Student: The target is a peptidyl-prolyl cis-trans isomerase from flowering plants (Mesangiospermae).

Target sequence: MCRIHFTESKLRISVRQGSTIEGLQEFSDQVKKMSNPKVFLDILIGKMKAGRVVMELFADITPKTVENFRALCTGEKGIGISGKPLHYKGSAFHRIIPSFMCQGGDFTNGNGTGGESIYGAKFADENFRVKHTGPGVLSMANAGPNTNGSQFFICTEKTTWLDGKHVVFGKVVDGYSVVKEMEKVGSGSGKTSATVVIEDCGQITEN

Starting nanobody, numbered sequentially: QVQLQESGGGLVQPGGSLRLSCAASGTNISQSFIGWYRQAPGKERELVASINPRGKIYYAESVEGRFTISRDNVKNTLYLQMNSLKPEDTAMYYCRDIMRYSWGQGTQVTVSS

A model of the two together, with the target as the first chain:
């Protein structure tokens, strides 16, 4: 007998004559997506409060990578090995290249040489199942295979040459216009003409 | 496994020219975002030129008009033609994928009389 559950709605048991394996799979996939965490970054560009970027994290595909990013948004793991908070709050987007991506997450050094995961200094590439398909893709920066720490990037263009090299773990679902404002202060070298800082961040929870 | 091997450095007088080569294996340079970086003694590494998979080229202001990046897709090799060299161009030069941060040994360029 086929059973189908909704986590955020009333439990319903339905048996449909003619239900397909494809239909059950799509329904199961939708339920998993409903449980994916959402996080926010409030962006300060120079002295301007540029607004909020909201991202869905693909816990159904890359749960270990997602948990690292989620916890670094909340700051819940406390102080890391570096002696600094495991927390994106106050850290910069230190490298922004127009028509490519915005990179940040180095809360230890602020310049791309640092960062730290909640699992220790670095962790393995979880999988490459999700591709760099276009603007708003959220992916891990690294220094080669199996060197994920805390640095990440938000794509502003399709970047298929990064497929199989960087772990995609989420996407922007609201506030992409803020990412476009960040892009405007980048350059071909990635040096920014104004500071771009995560003024606040956290996990979005619903009652 | 991707490997990028720099060569072509050397000692040259001010106003001279050098051509650096970056031979690639394990990847197709026409489908990679690769740049030339340099690091002078006591200074931070800087990107001096790059070319993306679509052929879009970037030059740092300090080298624009003097340096030319190009690639030969048949030889799978990236080049940096450096003309009108100045003592300020003295540095270790590296080619690398712009999104990967591991560094090789590089090739030394020394501009001095």
């Amino acid at each position: 007998m086929c059973r189908i559950h909704f986590t955020e709605s009333k439990l319903r048991i339905s048996v449909r004559q003619g239900s397909t394996i494809e239909g059950l799979q799509e329904f199961s996939d939708q339920v998993k997506k409903m449980s994916n965490p959402k996080v926010f970054l409030d962006i300060l560009i120079g002295k301007m409060k540029a607004g909020r970027v909201v991202m869905e994290l693909f816990a159904d595909i890359t749960p270990k990578t997602v948990e690292n990013f989620r916890a670094l948004c909340t700051g819940e793991k406390g102080i890391g090995i570096s002696g600094k908070p495991l927390h994106y709050k106050g850290s910069a987007f230190h490298r922004i290249i127009p028509s490519f991506m915005c990179q940040g997450g180095d809360f230890t050094n602020g310049n791309g040489t640092g960062g730290e995961s909640i699992y220790g200094a670095k962790f393995a590439d979880e999988n490459f199942r999700v591709k760099h398909t276009g603007p708003g893709v959220l992916s891990m920066a690294n220094a080669g295979p199996n060197t994920n720490g805390s640095q990440f990037f938000i794509c502003t263009e399709k970047t298929t040459w990064l497929d199989g090299k960087h772990v995609v773990f989420g996407k922007v679902v609201d506030g992409y216009s803020v990412v476009k404002e960040m892009e405007k202060v980048g350059s071909g070298s990635g040096k920014t003409s104004a500071t771009v800082v995560i003024e606040d961040c956290g996990q979005i929870t619903e009652n | 496994q991707v490997q990028l091997q720099e060569s072509g450095g050397g000692l040259v007088q001010p106003g001279g020219s050098l051509r650096l080569s970056c031979a690639a294996s394990g990847t197709n340079i026409s489908q990679s975002f690769i740049g030339w970086y340099r690091q002078a003694p006591g200074k931070e590494r800087e990107l001096v030129a790059s070319i993306n998979p679509r052929g879009k080229i970037y030059y740092a202001e300090s080298v624009e008009g003097r340096f030319t990046i190009s690639r030969d897709n048949v030889k799978n090799t990236l080049y940096l033609q450096m003309n009108s060299l100045k003592p300020e161009d003295t540095a270790m030069y590296y080619c690398r994928d712009i999104m990967r941060y591991s560094w090789g040994q590089g090739t030394q360029v020394t501009v001095s009389s």

Tutor: All structures and effects on binding here are computed predictions, with no measurements behind them.

Student: What happens to binding with aspartate in place of the binder's Arg54, methionine in place of Tyr58, tyrosine in place of Asp97 and tryptophan in place of Tyr101?

Tutor: It likely drops sharply, and no reliable pose emerges. In the starting design, our reference, Tyr58 in CDR2 rests on the target's Gly188 and Ser189, and Tyr101 in CDR3 on its Asn142 and Ala143. Disturbing both patches may be too much.

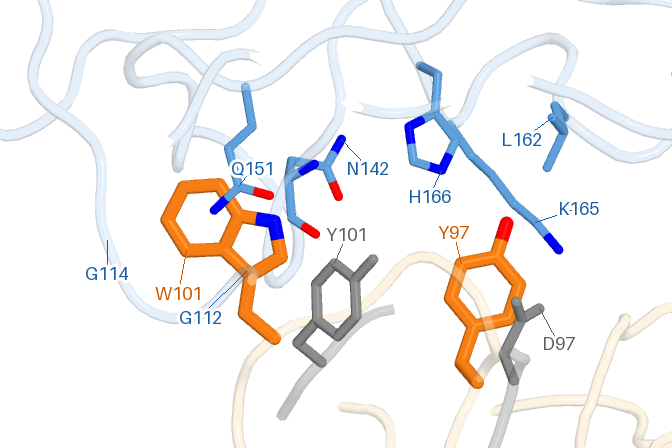
Tryptophan in place of Tyr101 and tyrosine in place of Asp97 near the target's Asn142 and Lys165, with old side chains gray, new ones orange and target residues blue. Here and below, any dashes link polar atoms that lie close in one sampled model; the text goes by what most predictions agree on, which may be fewer bonds.

Student: Would histidine in place of Phe33, tyrosine in place of Met99, glutamate in place of Arg100 and valine in place of Ser102 be a gain or a loss?

Tutor: A large predicted loss, with no dependable pose. The reference's Phe33, in CDR1, lies against the target's Phe100 and Trp161, and Met99 against its Phe100, Met101, Phe153 and Leu162. These greasy surfaces may suit the more polar replacements poorly.

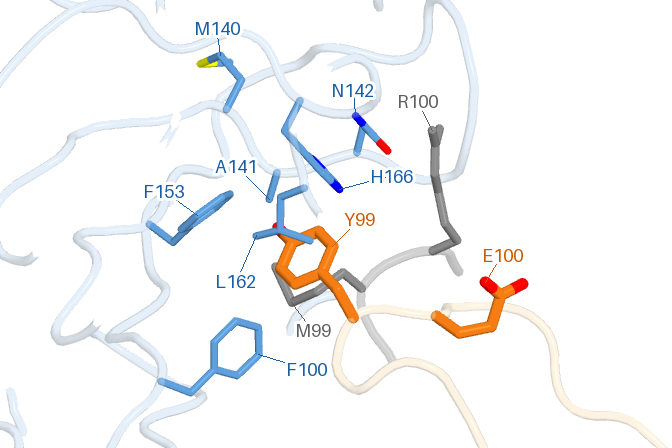
Tyrosine in place of Met99 and glutamate in place of Arg100, near the target's Phe100, Asn142 and Phe153.

Student: Are asparagine in place of Asp97, phenylalanine in place of both Ile98 and Tyr101, and isoleucine in place of Arg100 likely to harm binding?

Tutor: Yes, likely very harmful, leaving the pose uncertain. The reference's Ile98 hydrogen-bonds through its backbone to the target's Arg95. Phenylalanine has the same backbone, but remodelling this much of CDR3 could shift it.

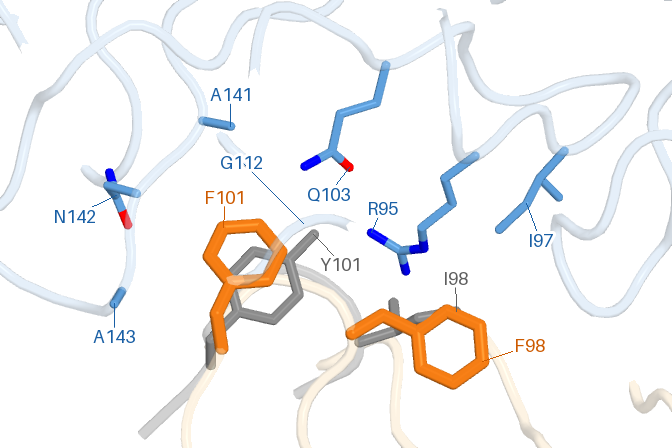
Phenylalanine in place of Tyr101 and Ile98, near the target's Arg95, Asn142 and Ala143.

Student: What happens with isoleucine in place of Pro53, leucine in place of Ile98, phenylalanine in place of Tyr101 and arginine in place of Ser102?

Tutor: Predicted binding falls steeply, without a trustworthy pose. The reference's Pro53 sits against the target's Trp161. Proline's ring may both fit that flat surface and hold CDR2 in shape, though any of these swaps could be responsible.

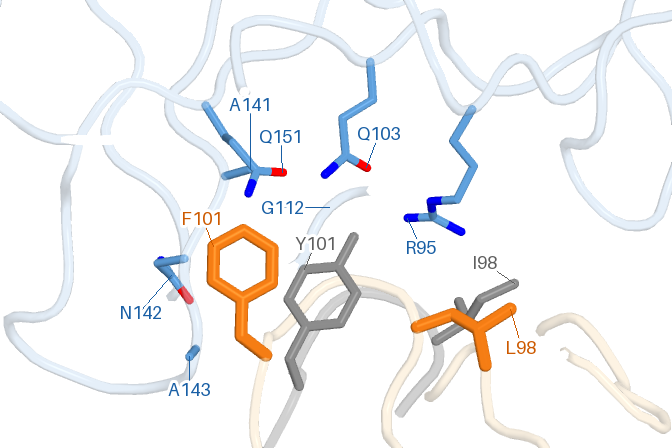
Phenylalanine in place of Tyr101 and leucine in place of Ile98, near the target's Arg95 and Asn142.

Student: Would threonine in place of Pro53 and lysine in place of Tyr58 be a gain or a loss?

Tutor: A heavy predicted loss, with no settled pose. Both swaps remove rings, one from the target's Trp161 and one from its Gly188 and Ser189. Polar replacements probably cover those surfaces less well.

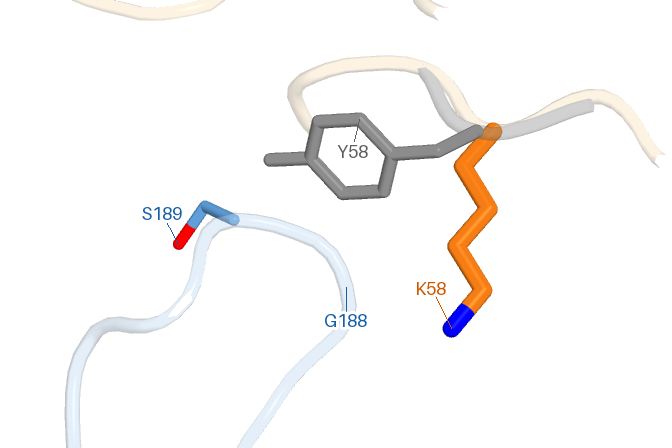
Lysine in place of Tyr58, overlaid on the reference pose by the target's Gly188 and Ser189.

Student: Are asparagine in place of Phe33, tryptophan in place of Pro53, phenylalanine in place of Tyr58 and arginine in place of Tyr101 likely to be harmful?

Tutor: Yes, likely severely, and the model cannot place the binder with confidence. Both Phe33 and Pro53 meet the target's Trp161 in the reference, so changing them together may spoil that fit.

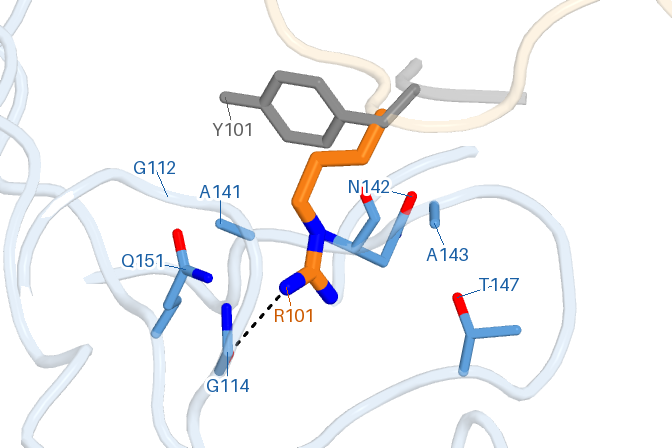
Arginine in place of Tyr101, near the target's Gly112, Asn142 and Ala143.

Student: What happens with tryptophan in place of Tyr58 and arginine in place of Tyr101?

Tutor: Binding likely goes up, and this becomes the reference. Trp58 covers the target's Gly188 and Ser189 as tyrosine does, with a broader ring. Arg101 gives up the target's Asn142, keeps Ala143 and hydrogen-bonds to the Gly112 backbone, a natural partner for its long donor side chain. The binder's Arg54 also gains a bond to the target's Lys158 backbone, while Met99 loses the target's Met101 and Leu162. Neither swap can take sole credit.

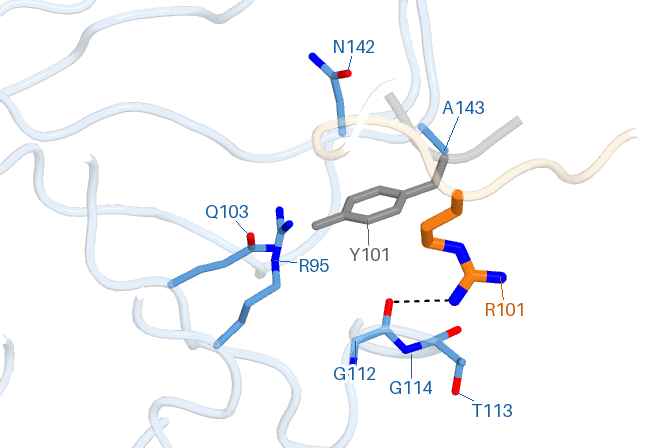
Arginine in place of Tyr101, near the target's Gly112, Asn142 and Ala143.

Student: Would tryptophan in place of Ile98 and asparagine in place of Arg100 be a gain or a loss?

Tutor: A large predicted loss, with no credible pose. The reference's Ile98 bonds to the target's Arg95 and touches its Phe100, where tryptophan may be too bulky. Arg100's hydrogen bond to the target's Asn142 is also at stake.

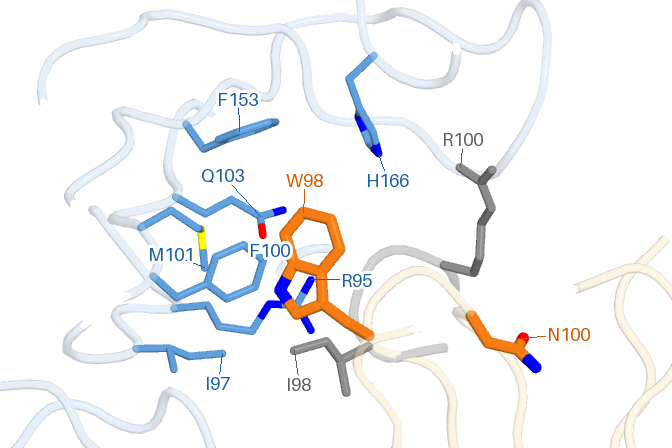
Tryptophan in place of Ile98 and asparagine in place of Arg100, near the target's Arg95 and Phe100.

Student: Are tryptophan in place of both Arg54 and Met99, and histidine in place of both Trp58 and Arg100, likely to be harmful?

Tutor: Yes, likely very harmful, and the pose is unresolved. Tryptophan cannot reproduce Arg54's salt bridge to the target's Glu157. It may also crowd the target's Phe100, Phe153 and His166, where flexible Met99 nestles.

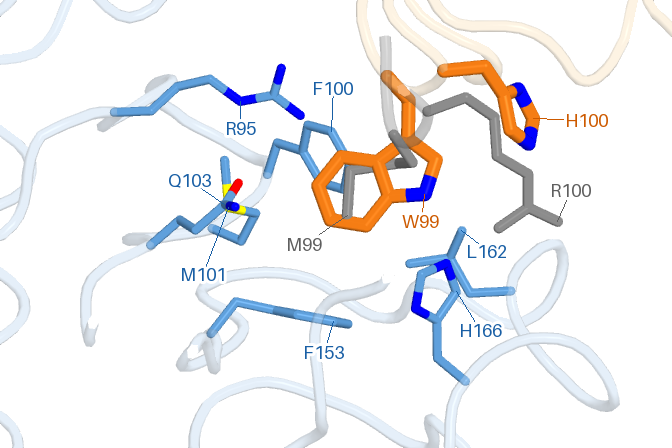
Tryptophan in place of Met99 and histidine in place of Arg100, near the target's Phe100, Phe153 and His166.

Student: What happens with lysine in place of Arg54 and arginine in place of Lys56?

Tutor: Binding likely improves, so both CDR2 swaps carry forward. Lys54 preserves the salt bridge to the target's Glu157, the bond to its Lys158 backbone and the contact with Trp161. Arg56 grazes the target's Ser99 as before, and now Glu157, while the binder's framework Leu47 leaves the target's Ser189. Such small shifts don't clearly explain the gain.

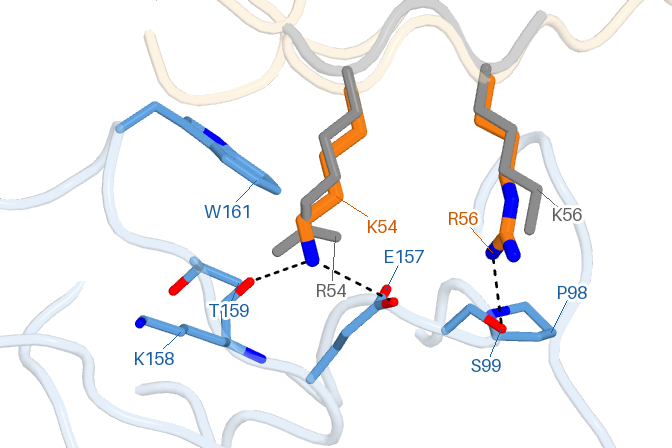
Lysine in place of Arg54 and arginine in place of Lys56, near the target's Ser99, Glu157 and Lys158.

Student: Would alanine in place of Gln31, tyrosine in place of both Phe33 and Pro53, and leucine in place of Trp58 be a gain or a loss?

Tutor: A steep predicted loss, lacking a reliable pose. Tyrosine may be too large for Pro53's spot on the target's Trp161, and leucine offers no flat face to its Gly188 and Ser189.

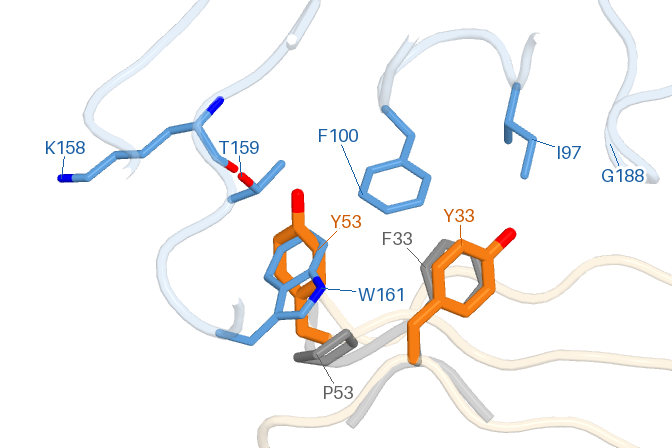
Tyrosine in place of Phe33 and Pro53, overlaid on the reference pose near the target's Phe100 and Trp161.

Student: Are leucine in place of Phe33 and alanine in place of Met99 likely to be harmful?

Tutor: Yes, likely badly, with no firm pose. Both original residues touch the target's Phe100, and Met99 also reaches its Phe153 and His166. Smaller side chains probably leave this hydrophobic region underfilled.

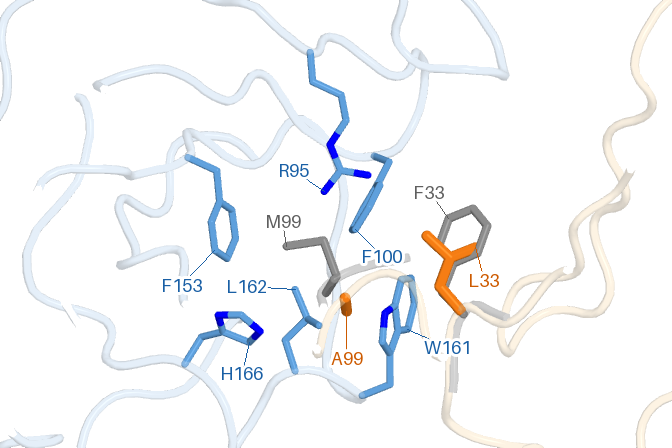
Alanine in place of Met99 and leucine in place of Phe33, overlaid on the reference pose near the target's Phe100 and Phe153.

Student: What happens with serine in place of Gln31, isoleucine in place of Ser32, tyrosine in place of Phe33 and alanine in place of Arg100?

Tutor: Binding likely rises, making this the reference. Tyr33 meets both the target's Phe100 and Trp161, where phenylalanine in the previous reference meets only Phe100. Ser31 and Ile32 stay peripheral, and Leu47 regains the target's Ser189. Ala100 gives up arginine's contact with the target's Gly144, so that seems dispensable. The wider aromatic contact may help, but no swap is isolated.

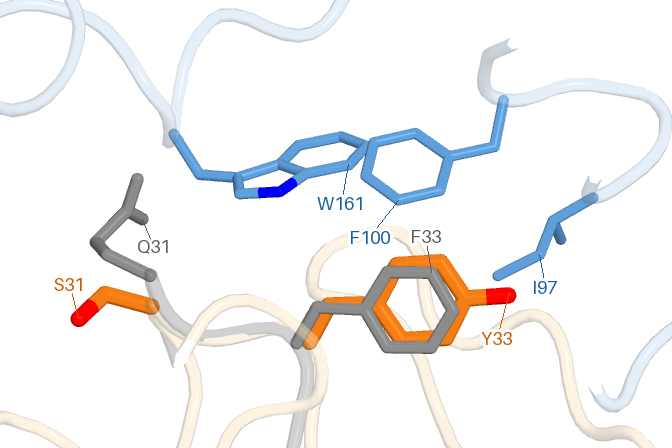
Tyrosine in place of Phe33 and serine in place of Gln31, near the target's Phe100 and Trp161.

Student: Would lysine in place of Trp58 and glutamate in place of Met99 be a gain or a loss?

Tutor: A large predicted loss, despite new polar contacts. Lys58 leaves the target's Gly188 and Ser189 to bond with its Pro98 backbone. Glu99 trades the target's Phe100 and Phe153 for Leu162 and a hydrogen bond to His166, and the binder's Glu44 pairs with the target's Lys191. These probably cannot repay the lost packing and a charge in greasy surroundings.

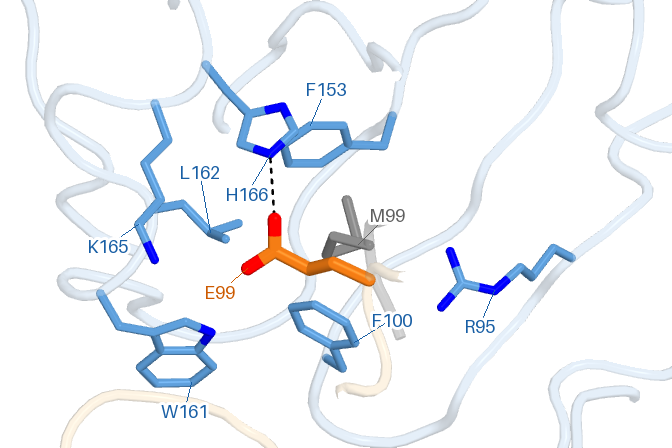
Glutamate in place of Met99, near the target's Phe100, Phe153 and His166.

Student: Are phenylalanine in place of Tyr33 and aspartate in place of Pro53 likely to be harmful?

Tutor: Yes, likely very harmful, though the contacts hardly show why. Both positions keep their partners: the target's Phe100 and Trp161 for residue 33, and Trp161 for residue 53. Since earlier references carry Phe33, I suspect aspartate's charge against that aromatic ring.

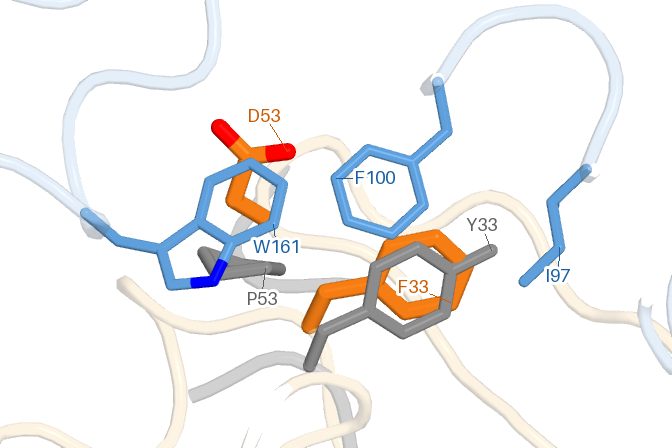
Phenylalanine in place of Tyr33 and aspartate in place of Pro53, near the target's Phe100 and Trp161.

Student: What happens with aspartate in place of Tyr33 and lysine in place of Arg101?

Tutor: Binding likely plunges, and no convincing pose remains. Aspartate is a poor chemical match for the target's Phe100 and Trp161. Lysine keeps the charge but lacks the flat tip of arginine, which lies by the target's Asn142 and Ala143.

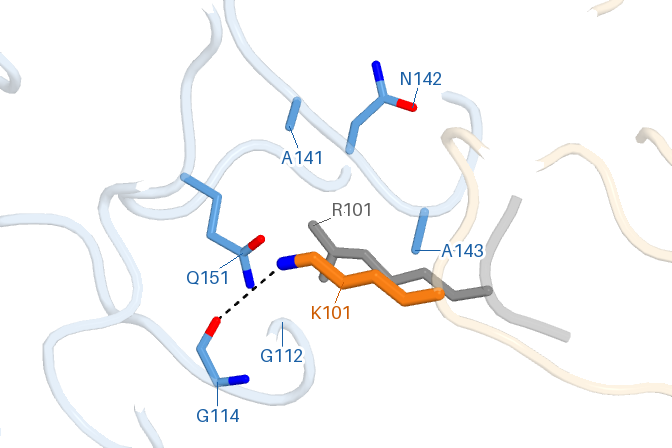
Lysine in place of Arg101, near the target's Asn142 and Ala143.

Student: Would leucine in place of both Asn52 and Arg101 be a gain or a loss?

Tutor: A large predicted loss. Leu52 presses on the target's Trp161, which asparagine only brushes, but Leu101 keeps the target's Ala143 without Asn142, and Ile98 loses the target's Phe100. Leucine may suit the polar loop around Asn142 poorly.

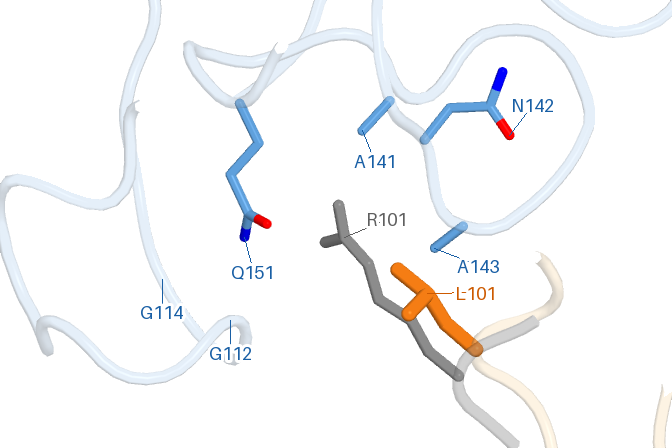
Leucine in place of Arg101, near the target's Asn142 and Ala143.

Student: Are leucine in place of Tyr33 and asparagine in place of Arg101 likely to be harmful?

Tutor: Yes, likely severely, with the pose in doubt. Leucine removes the ring facing the target's Phe100 and Trp161, and asparagine may be too short to follow its Asn142 and Ala143.

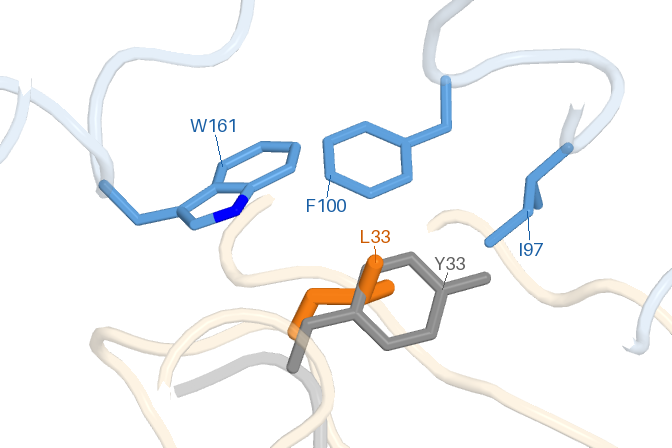
Leucine in place of Tyr33, near the target's Phe100 and Trp161.

Student: Which design comes out best?

Tutor: The one with Ser31, Ile32, Tyr33, Lys54, Arg56, Trp58, Ala100 and Arg101. It is predicted to bind far better than the start, with a confidently modelled interface.

Its sequence: QVQLQESGGGLVQPGGSLRLSCAASGTNISSIYIGWYRQAPGKERELVASINPKGRIWYAESVEGRFTISRDNVKNTLYLQMNSLKPEDTAMYYCRDIMARSWGQGTQVTVSS

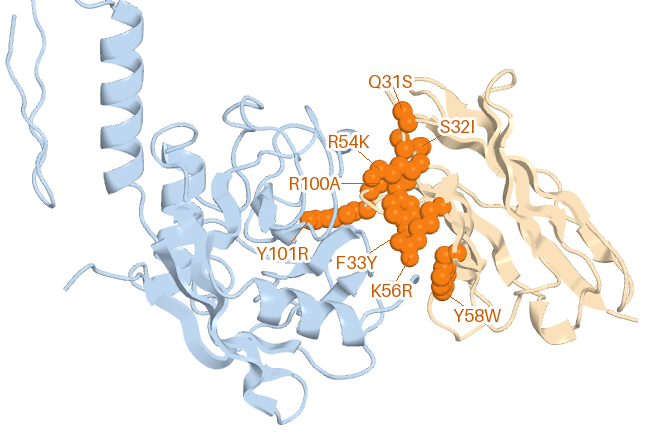
The final complex, with target pale blue, binder pale orange and side chains that differ from the start as orange spheres.

Student: What does this target want from a binder?

Tutor: The predictions favor hydrophobic cover for the target's Phe100, Phe153 and Trp161: an aromatic ring at binder position 33, proline at 53, methionine at 99 and isoleucine at 98, whose backbone also bonds to the target's Arg95. They favor a broad ring at 58 over the target's Gly188 and Ser189, and arginine at 101 beside its Asn142 and Ala143. Long, positive side chains suit 54 and 56, which finally hydrogen-bond to the target's Lys158 backbone and Ser99. Position 100 can be small.

They disfavor acidic residues against the aromatic patch, losing the ring at 33 or 58, and shrinking or enlarging Met99. Every design combines swaps, so these preferences for single positions remain inferences.